# Mutations in an antibody Fv directed at nitrogen regulatory protein P-II

The target was nitrogen regulatory protein P-II from Gammaproteobacteria. Its modelled binding site spanned two helices and the adjoining strand and loops, a surface of mixed acidic, basic and hydrophobic side chains. All structures and binding outcomes below were computed, and none was measured in an assay.

Target sequence: MKLITALLHHVRVTAVIDALNDAGYRNLNLQDVKGTLKPLGDFELTYSSEARLVISEVQLSLPCEDSDVESITRIIREAGRIGNDVCGWVYVSAIEQALPIGGS

Starting Fv: VH: EVQLVQSGAEVKKPGASVKVSCKASGYTFTKRTIHWVRQAPGQGLEWIGGILPGIDLTKYRQKFQGRVTMTADTSTSTVYMELSSLRSEDTAVYYCARPDPNPDTGLSIFGLGVWGQGTLVTVSS VL: DVQVTQSPSSLSASVGDRVTITCRSSQSPTPFYPLQVASWYLHKPGKAPQLLIYETSNRASGVPDRFSGSGSGTDFTLTISSLQPEDFATYYCMQELGPHKTFGQGTKVEIK

The two are predicted to dock like this:
């Protein structure tokens, strides 16, 4: 079992969700975060309480089977792309145990 | 109008390969997967696999792994399914199909709403 | 492998009859693929399959309201409330598990 975690620029989040859903990967979690990745323009910059400049990012995560890692990471990297510069990261980590909350 | 138009019927001998095409129109070709489904005479529908055009990401049913290859040509908006080492039980009508967008969310539905007309592949000695 | 079984394999009915077809999966929802939903298809010889119901209970565009779907977990049902002459066909359910799709074996609805 693997956990896929992607840090995405917010302008690409919908495209990534759409592509993952179409390919059958539909159990997604999203979290709005602030990051220090390269902004698209000055209007994206905001100040932290410590007067540091940050941008809006989205952390997308989904669990998957080992056999799906290559498929999922390829989709995220293509759909999440903005030009040729690095605009985010995909991390793959092991899940030792997954337990449902509720359900039968 | 969204359409999937398939290549014509084929007759093949056992051990040969067949390559069926599916030309898509009326939507952004690289946005949605295209799936292949077959029906042998007197049998039910059987999912073979699917491809996401643009990045050529493929998933195949295990039964066909090693015998099937799906490819896409984005310049012609066409997907291809090639099935090798043909046997008589591969005689079937082969369909390409695509999921529809959910009208409320725009996300692909759990289901195949757009279908090609079908391609008969006959494998006989 | 996931197995999807329809019941009955065939039935005979008259115009106006209520028809019920069931579809069962061998696999329960998992954390990775939590949605167990079914889609239903009508198939006539010489024609492409037609989507009737998607995501268990939603009618596809243009499908008459005599068709309805229900179910949860591993058990799903297609109901035709009043069978019409054009409804004599073979019906398939399909389930999705991540990127994989599995059809049931089909249910042939024949004129009595």
């Amino acid at each position: 079992m693997k956990l896929i975690t992607a840090l995405l620029h917010h302008v690409r989040v919908t495209a990534v969700i759409d592509a993952l859903n179409d390919a059958g990967y539909r159990n997604l979690n999203l979290q709005d975060v602030k990051g220090t990745l390269k902004p698209l323009g000055d209007f994206e910059l905001t100040y932290s309480s410590e007067a540091r400049l940050v941008i809006s990012e989205v952390q997308l995560s989904l669990p998957c089977e080992d056999s799906d890692v290559e498929s999922i990471t390829r989709i995220i990297r293509e759909a999440g792309r903005i030009g040729n510069d690095v605009c985010g990261w995909v991390y793959v980590s092991a899940i030792e145990q997954a337990l449902p909350i509720g359900g039968s | 109008e969204v359409q999937l138009v398939q290549s014509g019927a084929e007759v093949k001998k056992p051990g040969a390969s067949v390559k069926v095409s599916c030309k898509a129109s009326g939507y952004t070709f690289t946005k949605r997967t295209i799936h292949w489904v077959r029906q042998a005479p007197g049998q039910g529908l059987e999912w073979i696999g699917g491809i996401l055009p643009g990045i050529d990401l493929t998933k195949y049913r295990q039964k066909f792994q090693g015998r099937v290859t799906m490819t896409a040509d984005t310049s012609t908006s066409t997907v291809y399914m090639e099935l090798s080492s043909l046997r008589s039980e591969d005689t079937a009508v082969y369909y390409c199909a695509r999921p529809d967008p959910n009208p409320d969310t725009g996300l692909s539905i759990f289901g195949l709403g757009v279908w090609g007309q079908g391609t008969l592949v006959t494998v006989s000695s | 492998d996931v197995q999807v079984t329809q019941s009955p394999s065939s039935l005979s009915a008259s115009v106006g009859d209520r028809v019920t077809i069931t579809c069962r999966s061998s696999q329960s929802p998992t954390p990775f693929y939590p949605l167990q939903v079914a889609s239903w298809y009508l198939h006539k010889p010489g024609k492409a399959p037609q989507l009737l119901i998607y995501e268990t209970s939603n009618r596809a565009s243009g499908v008459p309201d005599r068709f309805s779907g229900s179910g949860s977990g591993t058990d799903f049902t297609l109901t035709i409330s009043s069978l019409q002459p054009e409804d004599f066909a073979t019906y398939y359910c399909m389930q999705e598990l991540g990127p994989h799709k599995t059809f049931g074996q089909g249910t042939k609805v024949e004129i009595k």

Numbering is sequential along each chain. Binder residues are marked VH or VL, and unmarked residues belong to the target. Each round modified the incumbent, the best design up to that point.

## Round 1: VH T33E with VL P31L, F32V and P99L

Following these four mutations, the Fv was predicted to bind far less tightly, and the starting design was kept. The original residues had reached D22 (VH T33), N27 (VL P31), Y25 (VL P99) and a patch formed by M1, P63, C64 and E65 (VL F32). The variant could not be placed reliably, and no mutation could be blamed individually.

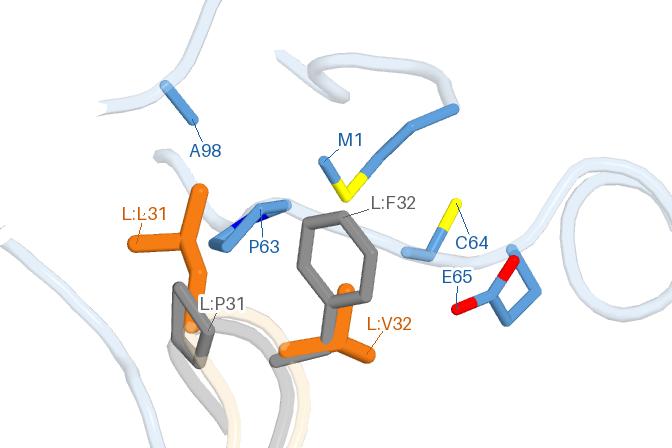
VL F32V and P31L beside M1, P63, C64, E65 and A98, with old side chains gray, new ones orange and target residues blue. These views use one predicted model apiece and draw its polar contacts as dashes; the discussion ignores those that don't recur across predictions.

## Round 2: VH L107D and F110R with VL F32M and Y33V

Under these mutations, predicted affinity held steady, and the incumbent stayed. VL M32 covered the same patch as phenylalanine, while VH R110 lay against R26 despite their like charges. VH D107 largely lost the packing against D18 and N21, and VL V33 lost the D68 hydrogen bond. New contact between VL P31 and P63 may have partly compensated.

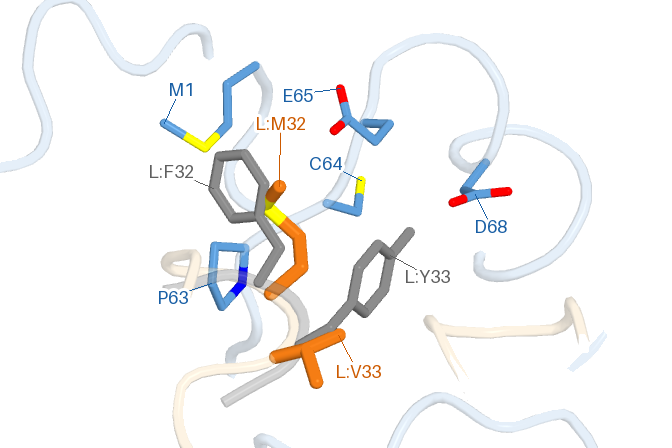
VL F32M and Y33V beside M1, P63, C64, E65 and D68.

## Round 3: VH S108A

With VH S108A installed, the Fv was modelled as an equivalent binder and was not adopted. Alanine retained packing against D22 and a backbone hydrogen bond to N21, but lost the hydrogen bonds to D22 and R26. The serine hydroxyl in CDR-H3 thus appeared dispensable.

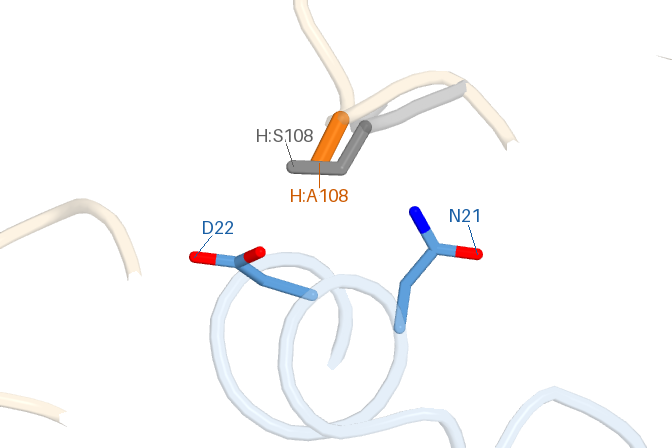
VH S108A beside N21 and D22.

## Round 4: VL E96K

VL E96K rendered the Fv far less sticky toward the target in the prediction and was discarded. The CDR-L3 glutamate had formed a salt bridge with R26, whereas the lysine variant yielded no dependable complex. Charge reversal probably turned attraction into repulsion.

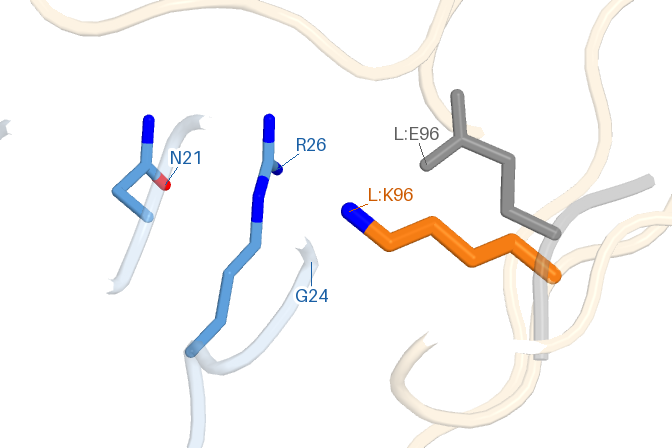
VL E96K beside N21, G24 and R26.

## Round 5: VH T30A, T33V, N102D and F110I

Following these mutations, the Fv was expected to bind about as tightly as the incumbent, which remained. VH V33, similar in shape to threonine, lost the side-chain hydrogen bond to D22 but kept the backbone bond and rested against D22 and A23. VH I110 preserved contact with R26. VH positions 30 and 102 made no stable contact before or after.

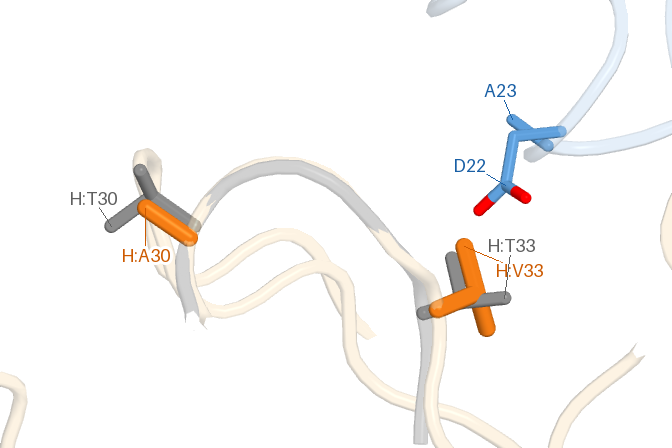
VH T33V and T30A with D22 and A23.

## Round 6: VH S108R

Under VH S108R, computed affinity was essentially unchanged, and the incumbent stood. Arginine gave up serine's hydrogen bonds and only grazed D18 and N21. Despite the nearby aspartates, the added positive charge formed no salt bridge.

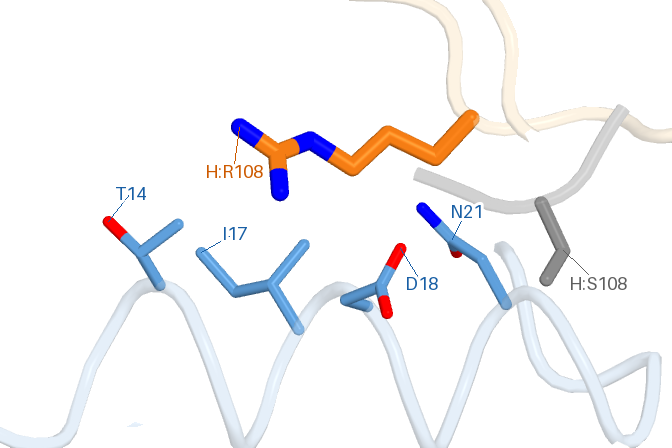
VH S108R beside T14, I17, D18 and N21, with the old binder superposed on the new pose.

## Round 7: VL V37P

With VL V37P installed, the Fv was predicted to be a superior binder and became the incumbent. Neither residue contacted the target steadily, but nearby VL Y33 gained packing against E65. Proline restricts backbone motion and may have favored a suitable CDR-L1 conformation, although the contacts did not establish this.

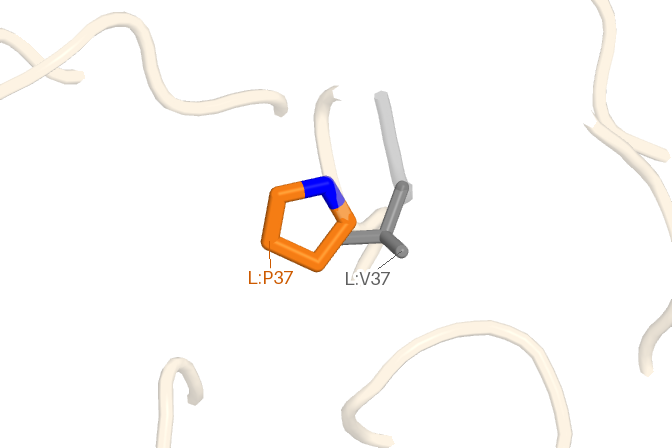
VL V37P, with no target residue near enough to be drawn.

## Round 8: VH I55M, L57K and S108K with VL F32L

These mutations made modelled binding far weaker and were dropped. In CDR-H2, VH I55 and VH L57 had together covered the helical residues S71, R74, I75 and E78, while VH S108 met D18 and D22 and VL F32 occupied its patch. No reliable pose emerged. Lysine beside hydrophobic I75 was a plausible cost, but was not tested alone.

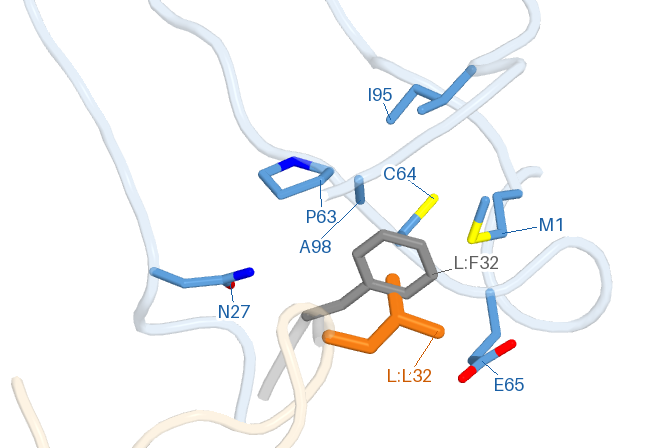
VL F32L near M1, N27, P63, C64 and E65, with the variant superposed on the earlier design's pose.

## Round 9: VH T33N

Following VH T33N, the Fv was predicted to bind less tightly, so threonine was retained. Asparagine kept both hydrogen bonds to D22 but no longer packed against it. Together with valine's tolerance within round 5, this suggested that a compact, β-branched shape mattered more at this CDR-H1 position than side-chain hydrogen bonding.

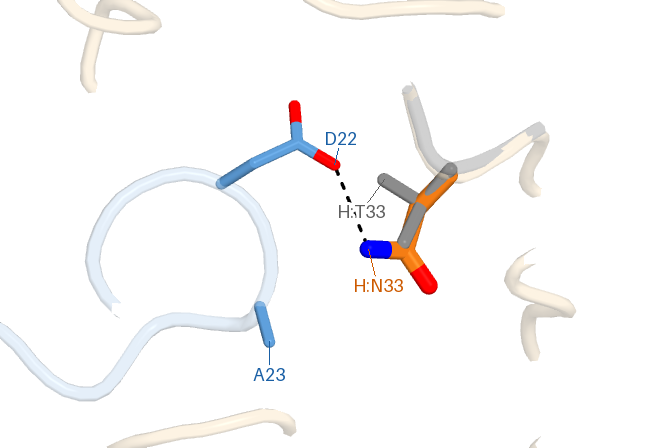
VH T33N beside D22 and A23.

## Round 10: VH K59M and I109Y with VL F32M and P34M

Under these mutations, predicted affinity went down, and none was kept. VH M59 lost lysine's salt bridge with D68 and hydrogen bond to S71. The VL methionines relinquished M1 and N27, and VL Y33 lost E65 and D68. Gains such as a backbone hydrogen bond from VH Y109 to R26 apparently did not offset these scattered losses.

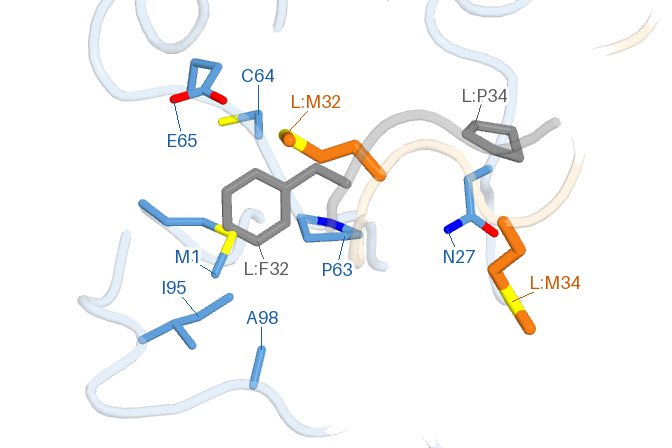
VL F32M and P34M near M1, N27, P63, C64 and E65.

## Round 11: VH D56S and L107S with VL Y33R and E96D

With this set installed, the Fv was modelled as a far inferior binder and was rejected. Previously, VL Y33 had engaged Y25, E65 and D68, VL E96 had paired with R26, VH L107 had lain against D18, and VH D56 had brushed R74. The shorter aspartate might not have reached R26, but without a trustworthy pose or single mutants the cause remained unresolved.

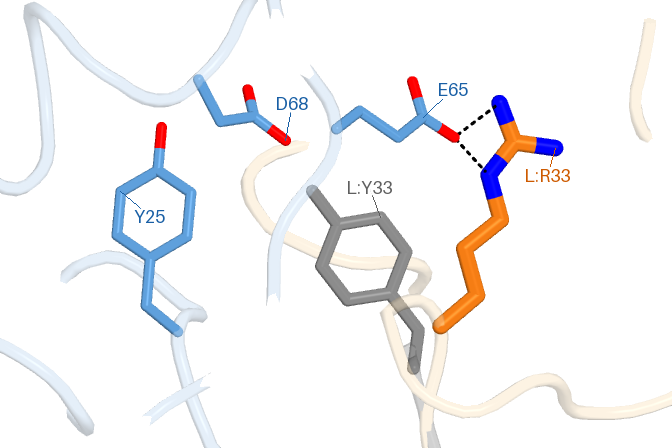
VL Y33R beside Y25, E65 and D68.

## Round 12: VL P99Y

VL P99Y left the Fv less sticky in the prediction and was not carried forward. Proline in CDR-L3 had rested against Y25, whereas tyrosine met A23 through packing and a hydrogen bond between backbones. These contacts seemed a poor substitute for proline's fit against an aromatic ring.

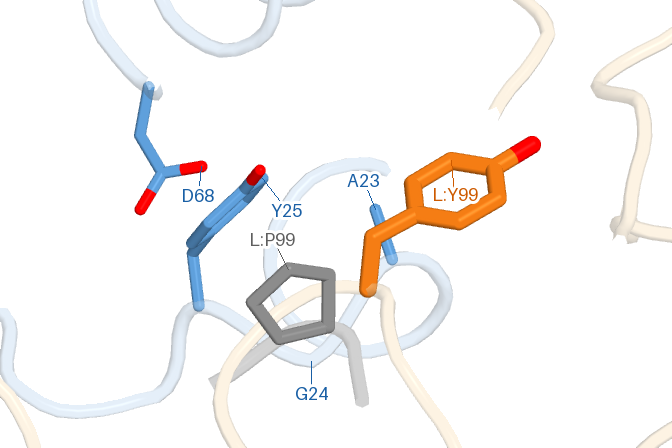
VL P99Y beside A23, G24, Y25 and D68.

## Round 13: VH I55W

Following VH I55W, the Fv was expected to bind far less tightly, and isoleucine stayed. Tryptophan kept the backbone hydrogen bond to R74 and added a hydrogen bond to E78, but lost packing against R74 and I75. The salt bridge from VH R32 to D18 also disappeared. The bulky indole probably could not settle against the helix as isoleucine had.

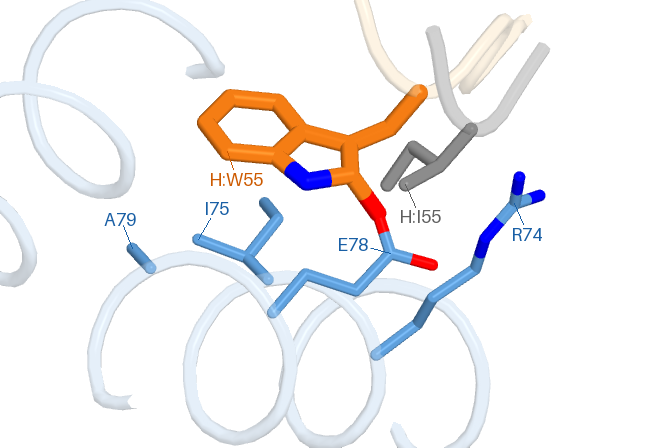
VH I55W beside R74, I75, E78 and A79.

## Round 14: VH P99K and F110P with VL P31V and L35E

Under these mutations, computed affinity went up, and all four entered the incumbent. VH K99 hydrogen-bonded to the backbone of D22, a residue that proline had only grazed. VL V31 kept contact with A98 while adding P63 packing and a backbone hydrogen bond to N27.

VH P110 still lay against R26, and VL E35 lightly touched it. The salt-bridge partner of R26 switched from VL E96 to VL E55, while VH R32 and VL Y33 lost packing against D22 and E65, respectively. The gain could not be assigned to one mutation.

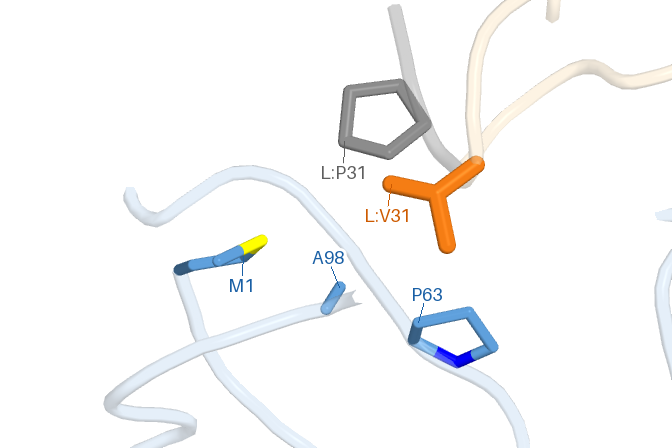
VL P31V beside M1, P63 and A98.

## Round 15: VH D56I, K99Y and S108N with VL P99I

With these mutations installed, the Fv was predicted to be a much poorer binder, and the incumbent was retained. They replaced the residues hydrogen-bonding to D22 from CDR-H3 (VH K99 and VH S108), the proline against Y25 and a marginal neighbor of R74 (VH D56). No credible complex was obtained to explain the loss.

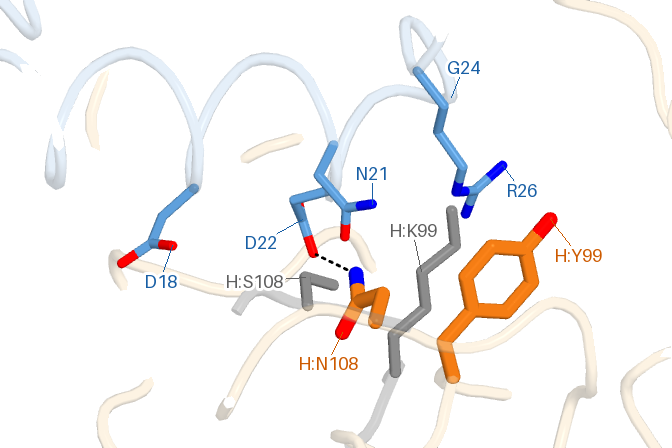
VH S108N and K99Y near D18, N21, D22, G24 and R26.

## Final design

The best design came from round 14 and carried VH P99K and F110P with VL P31V, L35E and V37P. It was predicted to bind far better than the starting Fv, and its interface was modelled with confidence.

Final Fv: VH: EVQLVQSGAEVKKPGASVKVSCKASGYTFTKRTIHWVRQAPGQGLEWIGGILPGIDLTKYRQKFQGRVTMTADTSTSTVYMELSSLRSEDTAVYYCARKDPNPDTGLSIPGLGVWGQGTLVTVSS VL: DVQVTQSPSSLSASVGDRVTITCRSSQSPTVFYPEQPASWYLHKPGKAPQLLIYETSNRASGVPDRFSGSGSGTDFTLTISSLQPEDFATYYCMQELGPHKTFGQGTKVEIK

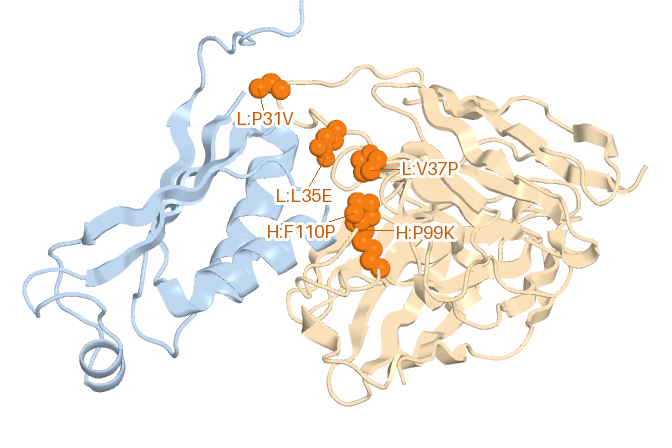
The final complex, with the target pale blue, the binder pale orange and side chains differing from the start as orange spheres.

## What the target wanted from a binder

Along the helices, the predictions favored aliphatic side chains at VH 55 and 57 against I75, and a small β-branched residue at VH 33 against D22. The best design also met D18 and D68 with basic VH R32 and VH K59, and the D22 backbone with VH K99.

Over the strand and loops, they favored an acidic partner for R26 (VL E96 or VL E55), proline at VL 99 against Y25, and proline at VL 37 outside the direct interface. Hydrophobic residues at VL 31 and 32 covered the patch around P63. VH 108 accepted alanine or arginine, and VH 110 accepted several side chains within combined mutations.

The predictions disfavored lysine at VL 96, large aromatics at VH 55 or VL 99, and asparagine at VH 33. In the last three cases, hydrogen bonds were kept or gained while existing packing was lost, suggesting that close fit deserved priority on this surface.